# Mutations in a minibinder against a Crossiella Knr4/Smi1-like protein

A loop tyrosine, set among acidic side chains, marked the site on the Knr4/Smi1-like domain-containing protein from Crossiella against which an 86-residue helical minibinder was modelled. All structures and effects on binding described here were computed, and none was measured at the bench.

Target sequence: MTTWNADHIRATLTAAAAKDPAGDYTLHPVLSEAAVAGFEAQHGITLPEDYRTFLLQVGNGGAGPDYGVHPLGETEPSPGGTLEIAEIGCDHYHHLVLTGPSRGRIWLDPNSGAGSAANFHDWYLTWLAAL

Starting binder: MSRKERRKLKRLHKRFFKAGRELASELPPEERKEARKENGKSEQYFLDFASSSTSTFADAVKLLIKLFVEFIIYILTKYGKLLLAQ

In the starting model, Lys14 and Lys18 of binder helix 1 lay against target Tyr67, and binder Arg11 touched target Ala22. From helix 2, Arg36 paired with target Glu84, Glu43 hydrogen-bonded to target Tyr67, and Gln44 rested on target Cys90. Every mutation below was made in the binder and compared with the running best.

## Isoleucine in place of Arg21

Isoleucine in place of Arg21, in helix 1, was predicted to strengthen binding and was carried forward. The arginine had formed salt bridges with target Glu74 and Glu87 and touched target Tyr93, whereas the isoleucine packed against target Tyr67 and Glu87. Binder Phe17, Lys18 and Arg32 gained contacts with target Tyr67, Asp24 and Glu74, respectively. Binder Arg11 lost its contact, and binder Glu43 no longer sat near the like charge of target Glu87. Closer packing around the tyrosine may have outweighed the lost salt bridges.

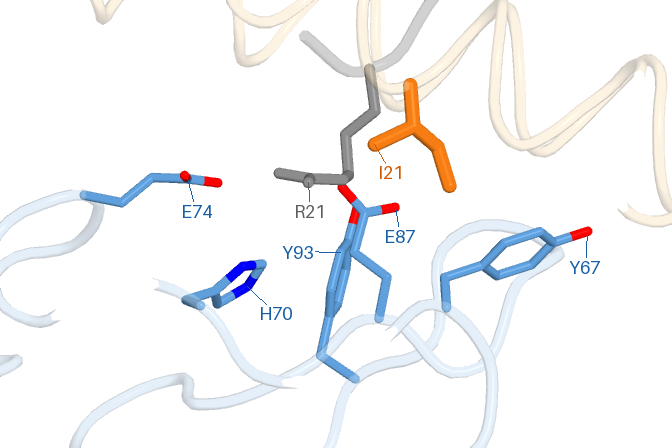
Isoleucine (orange) in place of Arg21 (gray), with target Tyr67, His70, Glu74, Glu87 and Tyr93 in blue. Each close-up shows one of several predicted models, with close polar atoms joined by dashes; a bond that most other predictions lack is treated as absent in the text.

## Lysine in place of Arg7

Lysine in place of Arg7 was predicted to be neutral and was not kept. Neither side chain reached the target consistently from this helix 1 position, although a few contacts shifted elsewhere.

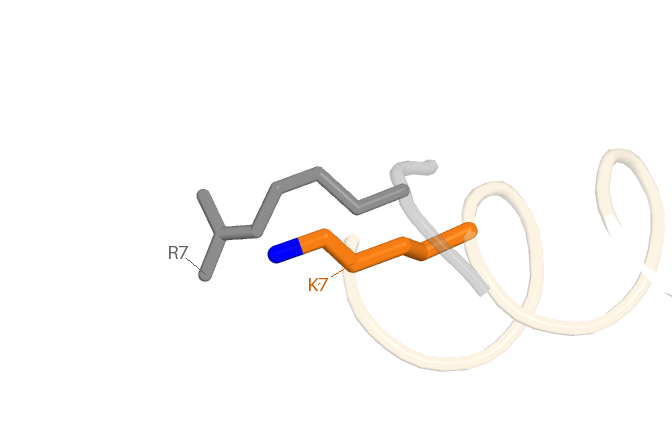
Lysine in place of Arg7, with no target residue near enough to draw.

## Tryptophan in place of Phe17 and aspartate in place of Ile21

Tryptophan in place of Phe17 with aspartate in place of Ile21 was predicted to be strongly deleterious and was discarded. Both original helix 1 residues had packed against target Tyr67, and the variant could not be placed reliably on the target. A larger ring may have crowded the tyrosine, or the aspartate may have repelled target Glu87.

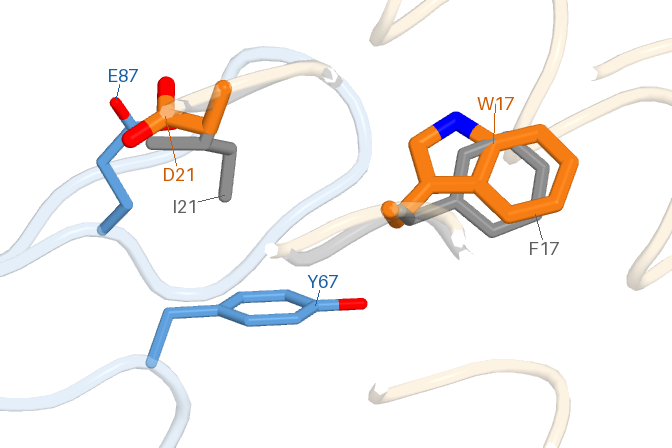
Tryptophan in place of Phe17 and aspartate in place of Ile21, overlaid on the earlier pose with target Tyr67 and Glu87.

## Isoleucine in place of Val69

Isoleucine in place of Val69 left predicted binding about the same, so valine stayed. This conservative mutation lay in helix 3, where neither residue made a lasting target contact.

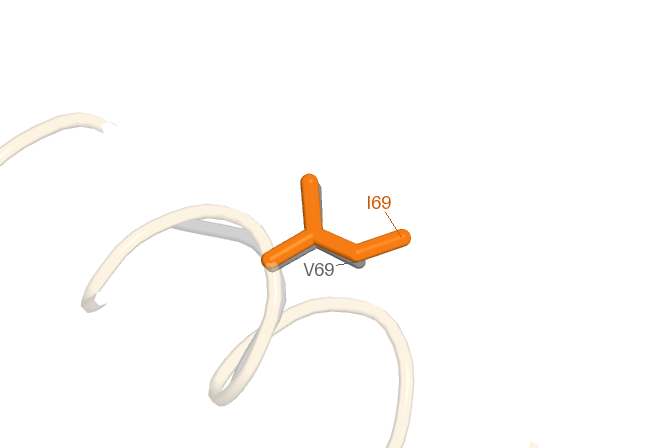
Isoleucine in place of Val69, with no target residue in drawing range.

## Aspartate in place of Phe17 and tyrosine in place of Ile21

Aspartate in place of Phe17 with tyrosine in place of Ile21 gave a much poorer predicted binder, which was set aside. Two hydrophobic partners of target Tyr67 were replaced, and no dependable binding mode emerged. A carboxylate facing an acidic site and excess bulk at position 21 were both plausible causes, which this step could not separate.

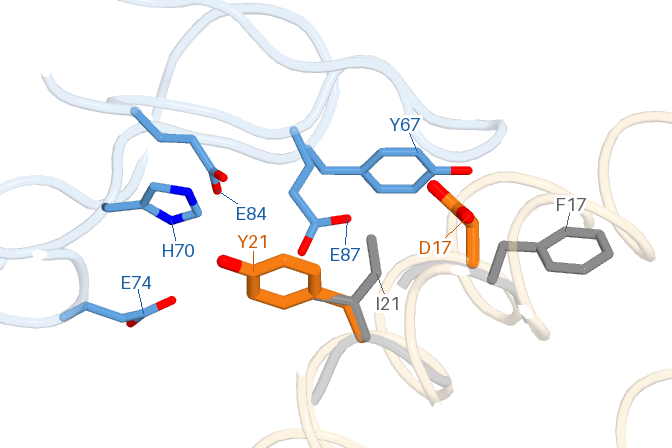
Aspartate in place of Phe17 and tyrosine in place of Ile21, overlaid on the earlier pose with target Tyr67, His70, Glu74, Glu84 and Glu87.

## Valine in place of Leu47 and isoleucine in place of Thr77

Valine in place of Leu47 with isoleucine in place of Thr77 was computed to be favorable, and both joined the running best. Position 47, in helix 2, only grazed target Cys90 before and after, while position 77, in helix 3, had no stable target contact. The contacts did not explain the gain, and neither mutation could be credited alone.

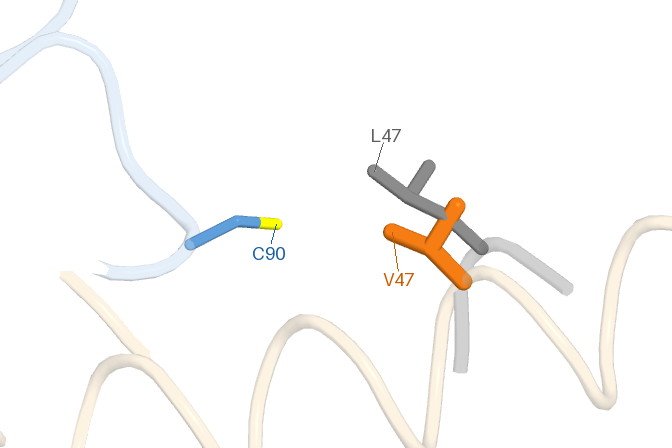
Valine in place of Leu47, beside target Cys90.

## Lysine in place of Ile21 and of Arg32

Lysine in place of both Ile21 and Arg32 was predicted to be neutral, and neither was retained. Binder Lys21 preserved the packing against target Tyr67 and Glu87 and added a salt bridge to the latter, while binder Arg36 lost its own bridge to that residue. In helix 2, Lys32 merely brushed target Glu74, whose backbone the arginine had hydrogen-bonded. Gains and losses may have cancelled.

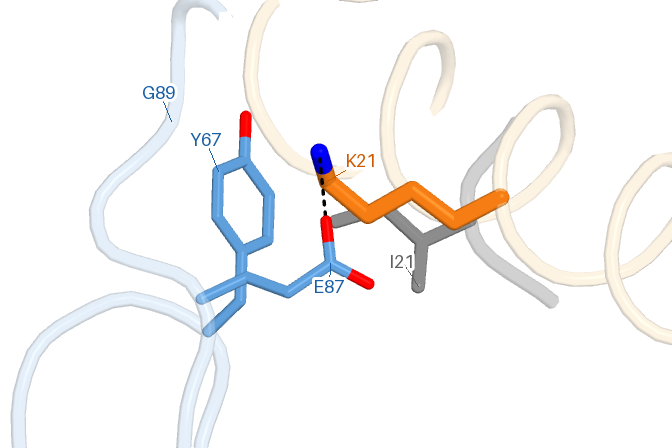
Lysine in place of Ile21, with target Tyr67, Glu87 and Gly89.

## Isoleucine in place of Arg36

Isoleucine in place of Arg36 was predicted to weaken binding greatly and was rejected. This helix 2 arginine had bridged target Glu84 and Glu87 and lain against target Tyr93; without it, the binder's placement became uncertain. A short, uncharged side chain presumably could not serve this acidic patch.

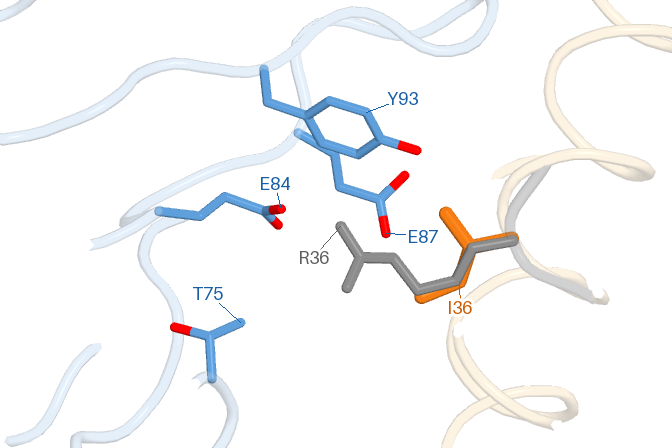
Isoleucine in place of Arg36, overlaid on the earlier pose with target Thr75, Glu84, Glu87 and Tyr93.

## Arginine in place of Lys14

Arginine in place of Lys14 gave a comparable predicted binder and was not adopted. Both helix 1 side chains hydrogen-bonded to the backbone of target Asp66 and lay along target Tyr67, suggesting that either long, basic residue suited the position.

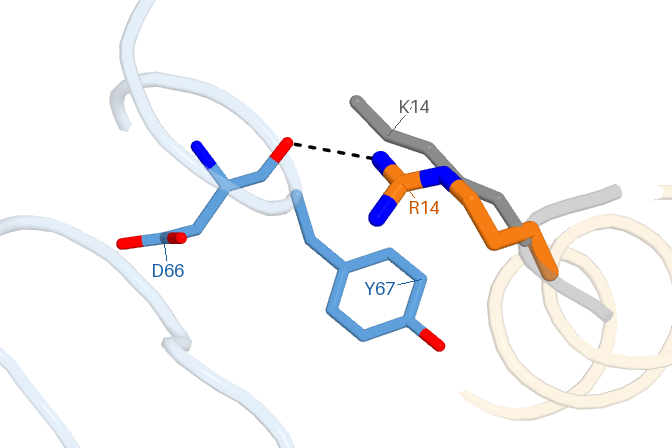
Arginine in place of Lys14, with target Asp66 and Tyr67.

## Glutamate in place of Arg32

Glutamate in place of Arg32 was computed to be highly unfavorable, so arginine remained. The arginine had hydrogen-bonded to the backbone of target Glu74, and the variant yielded no well-defined complex. Since lysine had been tolerated here in a double mutation, repulsion from the acidic target loop was a likely cause.

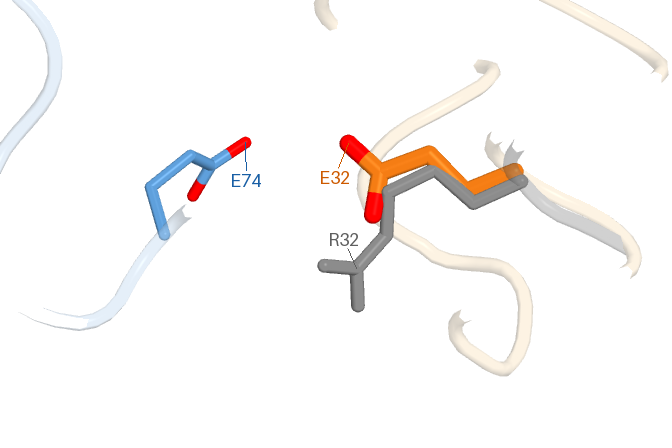
Glutamate in place of Arg32, overlaid on the earlier pose with target Glu74.

## Glutamate in place of Lys8

Glutamate in place of Lys8 was predicted to be neutral and was not carried forward. Neither residue engaged the target steadily from this early part of helix 1, which probably explained why the charge reversal was tolerated.

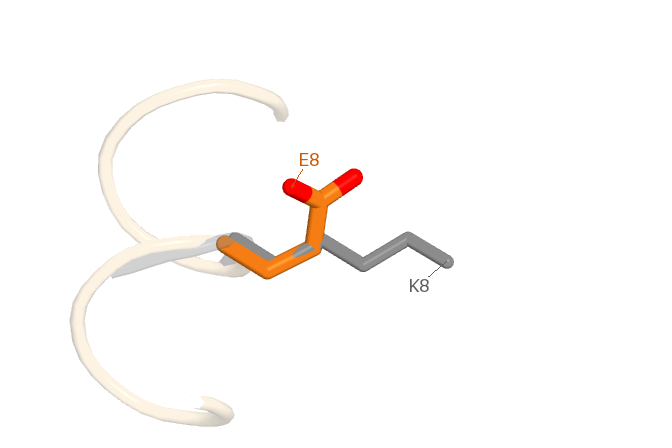
Glutamate in place of Lys8, with no target residue close enough to show.

## Tyrosine in place of Lys14 and glycine in place of Lys18

Tyrosine in place of Lys14 with glycine in place of Lys18 was predicted to weaken binding sharply and was dropped. Both lysines had contacted target Tyr67, with Lys14 also bonding to the backbone of target Asp66, and the variant had no reliable orientation. Lost packing, lost positive charge or a helix loosened by glycine could each have contributed.

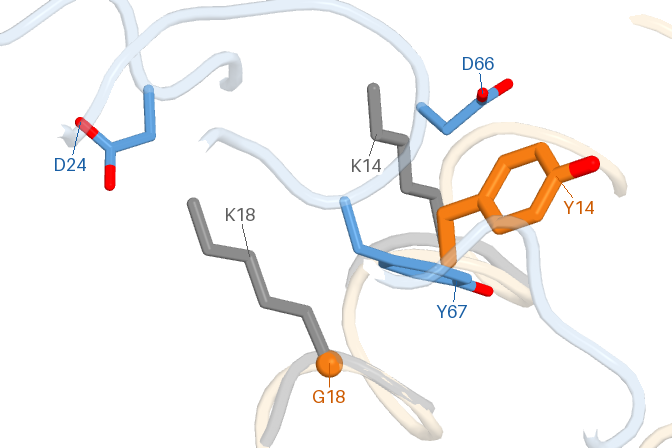
Tyrosine in place of Lys14 and glycine in place of Lys18, overlaid on the earlier pose with target Asp24, Asp66 and Tyr67.

## Leucine in place of Pro29

Leucine in place of Pro29 was predicted to be beneficial and entered the running best. The helix 2 proline had made no persistent contact, whereas leucine packed against target Glu76. Target Glu74 also gained a hydrogen bond from binder Ser25, plus packing and a salt bridge from binder Arg32. Similar Glu74 contacts had appeared in the neutral steps at positions 7 and 14, so the leucine's own packing seemed the likelier explanation.

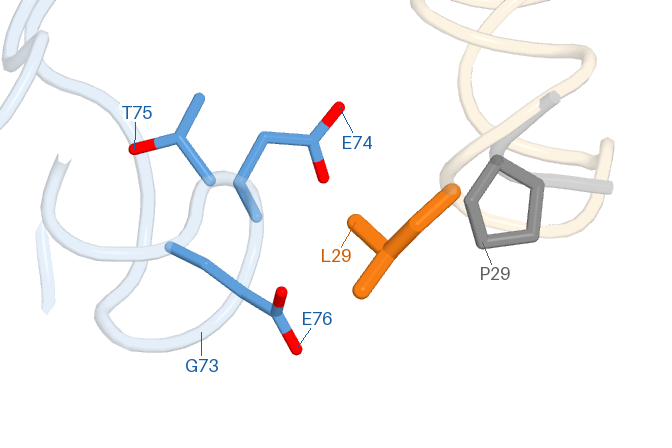
Leucine in place of Pro29, with target Gly73, Glu74, Thr75 and Glu76.

## Glutamine in place of Gly20

Glutamine in place of Gly20 gave a poorer predicted binder and was not kept. Neither helix 1 residue held a target contact. Binder Arg36 gained contacts with target Tyr93, but binder Leu29 left target Glu76, and binder Ser25 and Arg32 each lost a contact with target Glu74. The added side chain may have shifted the helices against that loop.

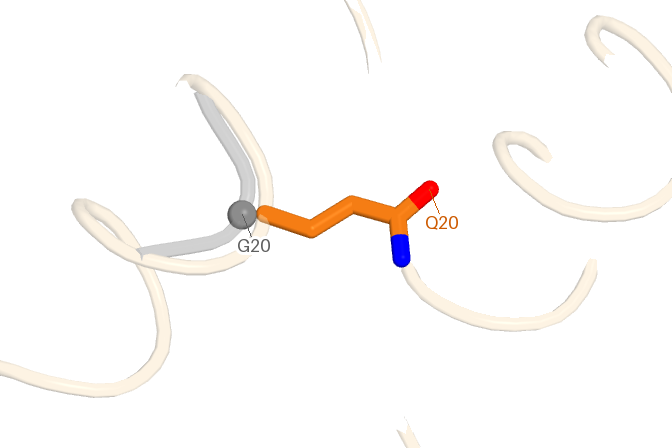
Glutamine in place of Gly20, with no target residue near enough to draw.

## Lysine in place of Arg7 and of Glu30

Lysine in place of both Arg7 and Glu30 was computed to make little difference, and the running best stood. These positions, in helices 1 and 2, lacked stable target contacts before and after.

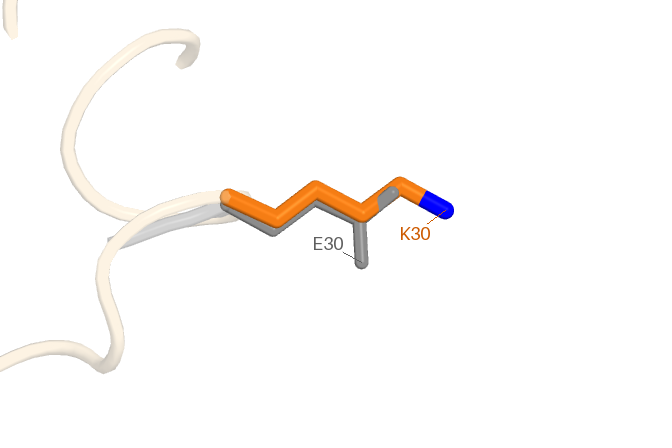
Lysine in place of Glu30, with no target residue in drawing range.

## Lysine in place of Arg11

Lysine in place of Arg11 was predicted to be neutral and was not retained. The helix 1 arginine had no regular partner in the running best, while the lysine formed a salt bridge with target Asp20. An ion pair at the interface's edge may have been too exposed to add much.

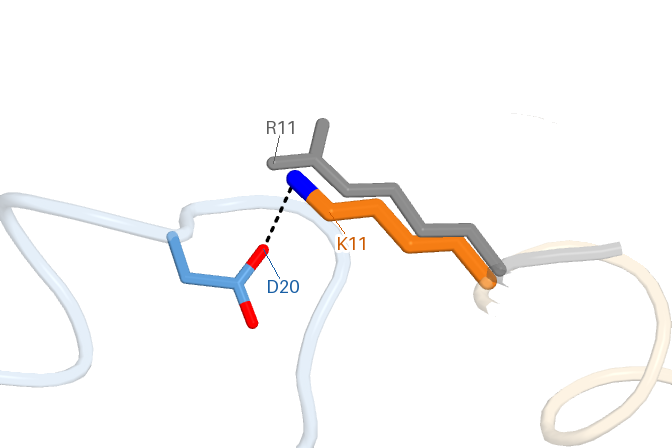
Lysine in place of Arg11, with target Asp20.

## Histidine in place of Phe68

Histidine in place of Phe68 was predicted to be deleterious, so phenylalanine stayed. Neither helix 3 residue contacted the target steadily, yet target Glu74 lost its hydrogen bond with binder Ser25 and its packing and salt bridge with binder Arg32. The more polar ring may have acted indirectly by disturbing the binder's fold.

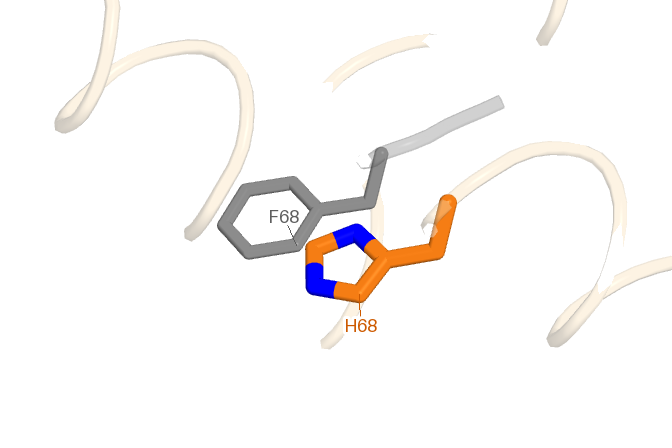
Histidine in place of Phe68, with no target residue close enough to show.

## The final design and what the predictions favored

The overall best design carried isoleucine in place of Arg21, leucine in place of Pro29, valine in place of Leu47 and isoleucine in place of Thr77. It was a far better predicted binder than the start, with a confidently modelled interface.

Final binder: MSRKERRKLKRLHKRFFKAGIELASELPLEERKEARKENGKSEQYFVDFASSSTSTFADAVKLLIKLFVEFIIYILIKYGKLLLAQ

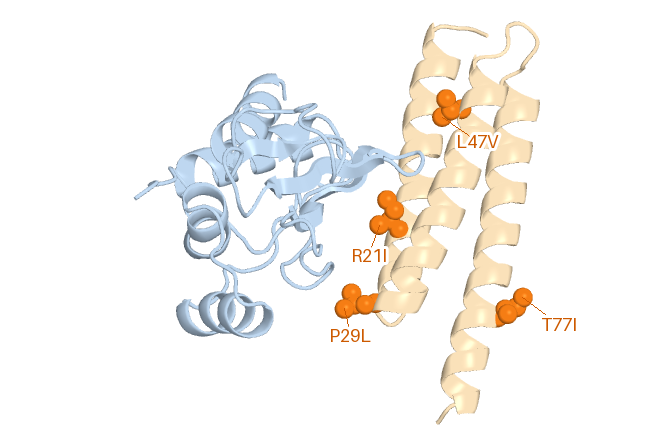
The final complex, with the target pale blue, the binder pale orange and side chains that differ from the start as orange spheres.

The predictions favored surrounding target Tyr67 with long basic side chains at binder positions 14 and 18, phenylalanine at 17 and an aliphatic chain at 21, where lysine was also tolerated in a double mutation. Binder Glu43 hydrogen-bonded to that tyrosine and, with Gln44, contacted target Cys90, although neither position was varied. The acidic surface was matched by binder Arg36 at target Glu84 and Glu87, binder Arg32 and Ser25 at target Glu74, and binder Leu29 against target Glu76.

The predictions disfavored an acid at binder position 32, isoleucine at 36, and paired mutations that put aspartate at 17 or 21 or removed both lysines at 14 and 18. Outside the direct contacts, they favored keeping binder Gly20 and Phe68 and including the Val47 and Ile77 pair.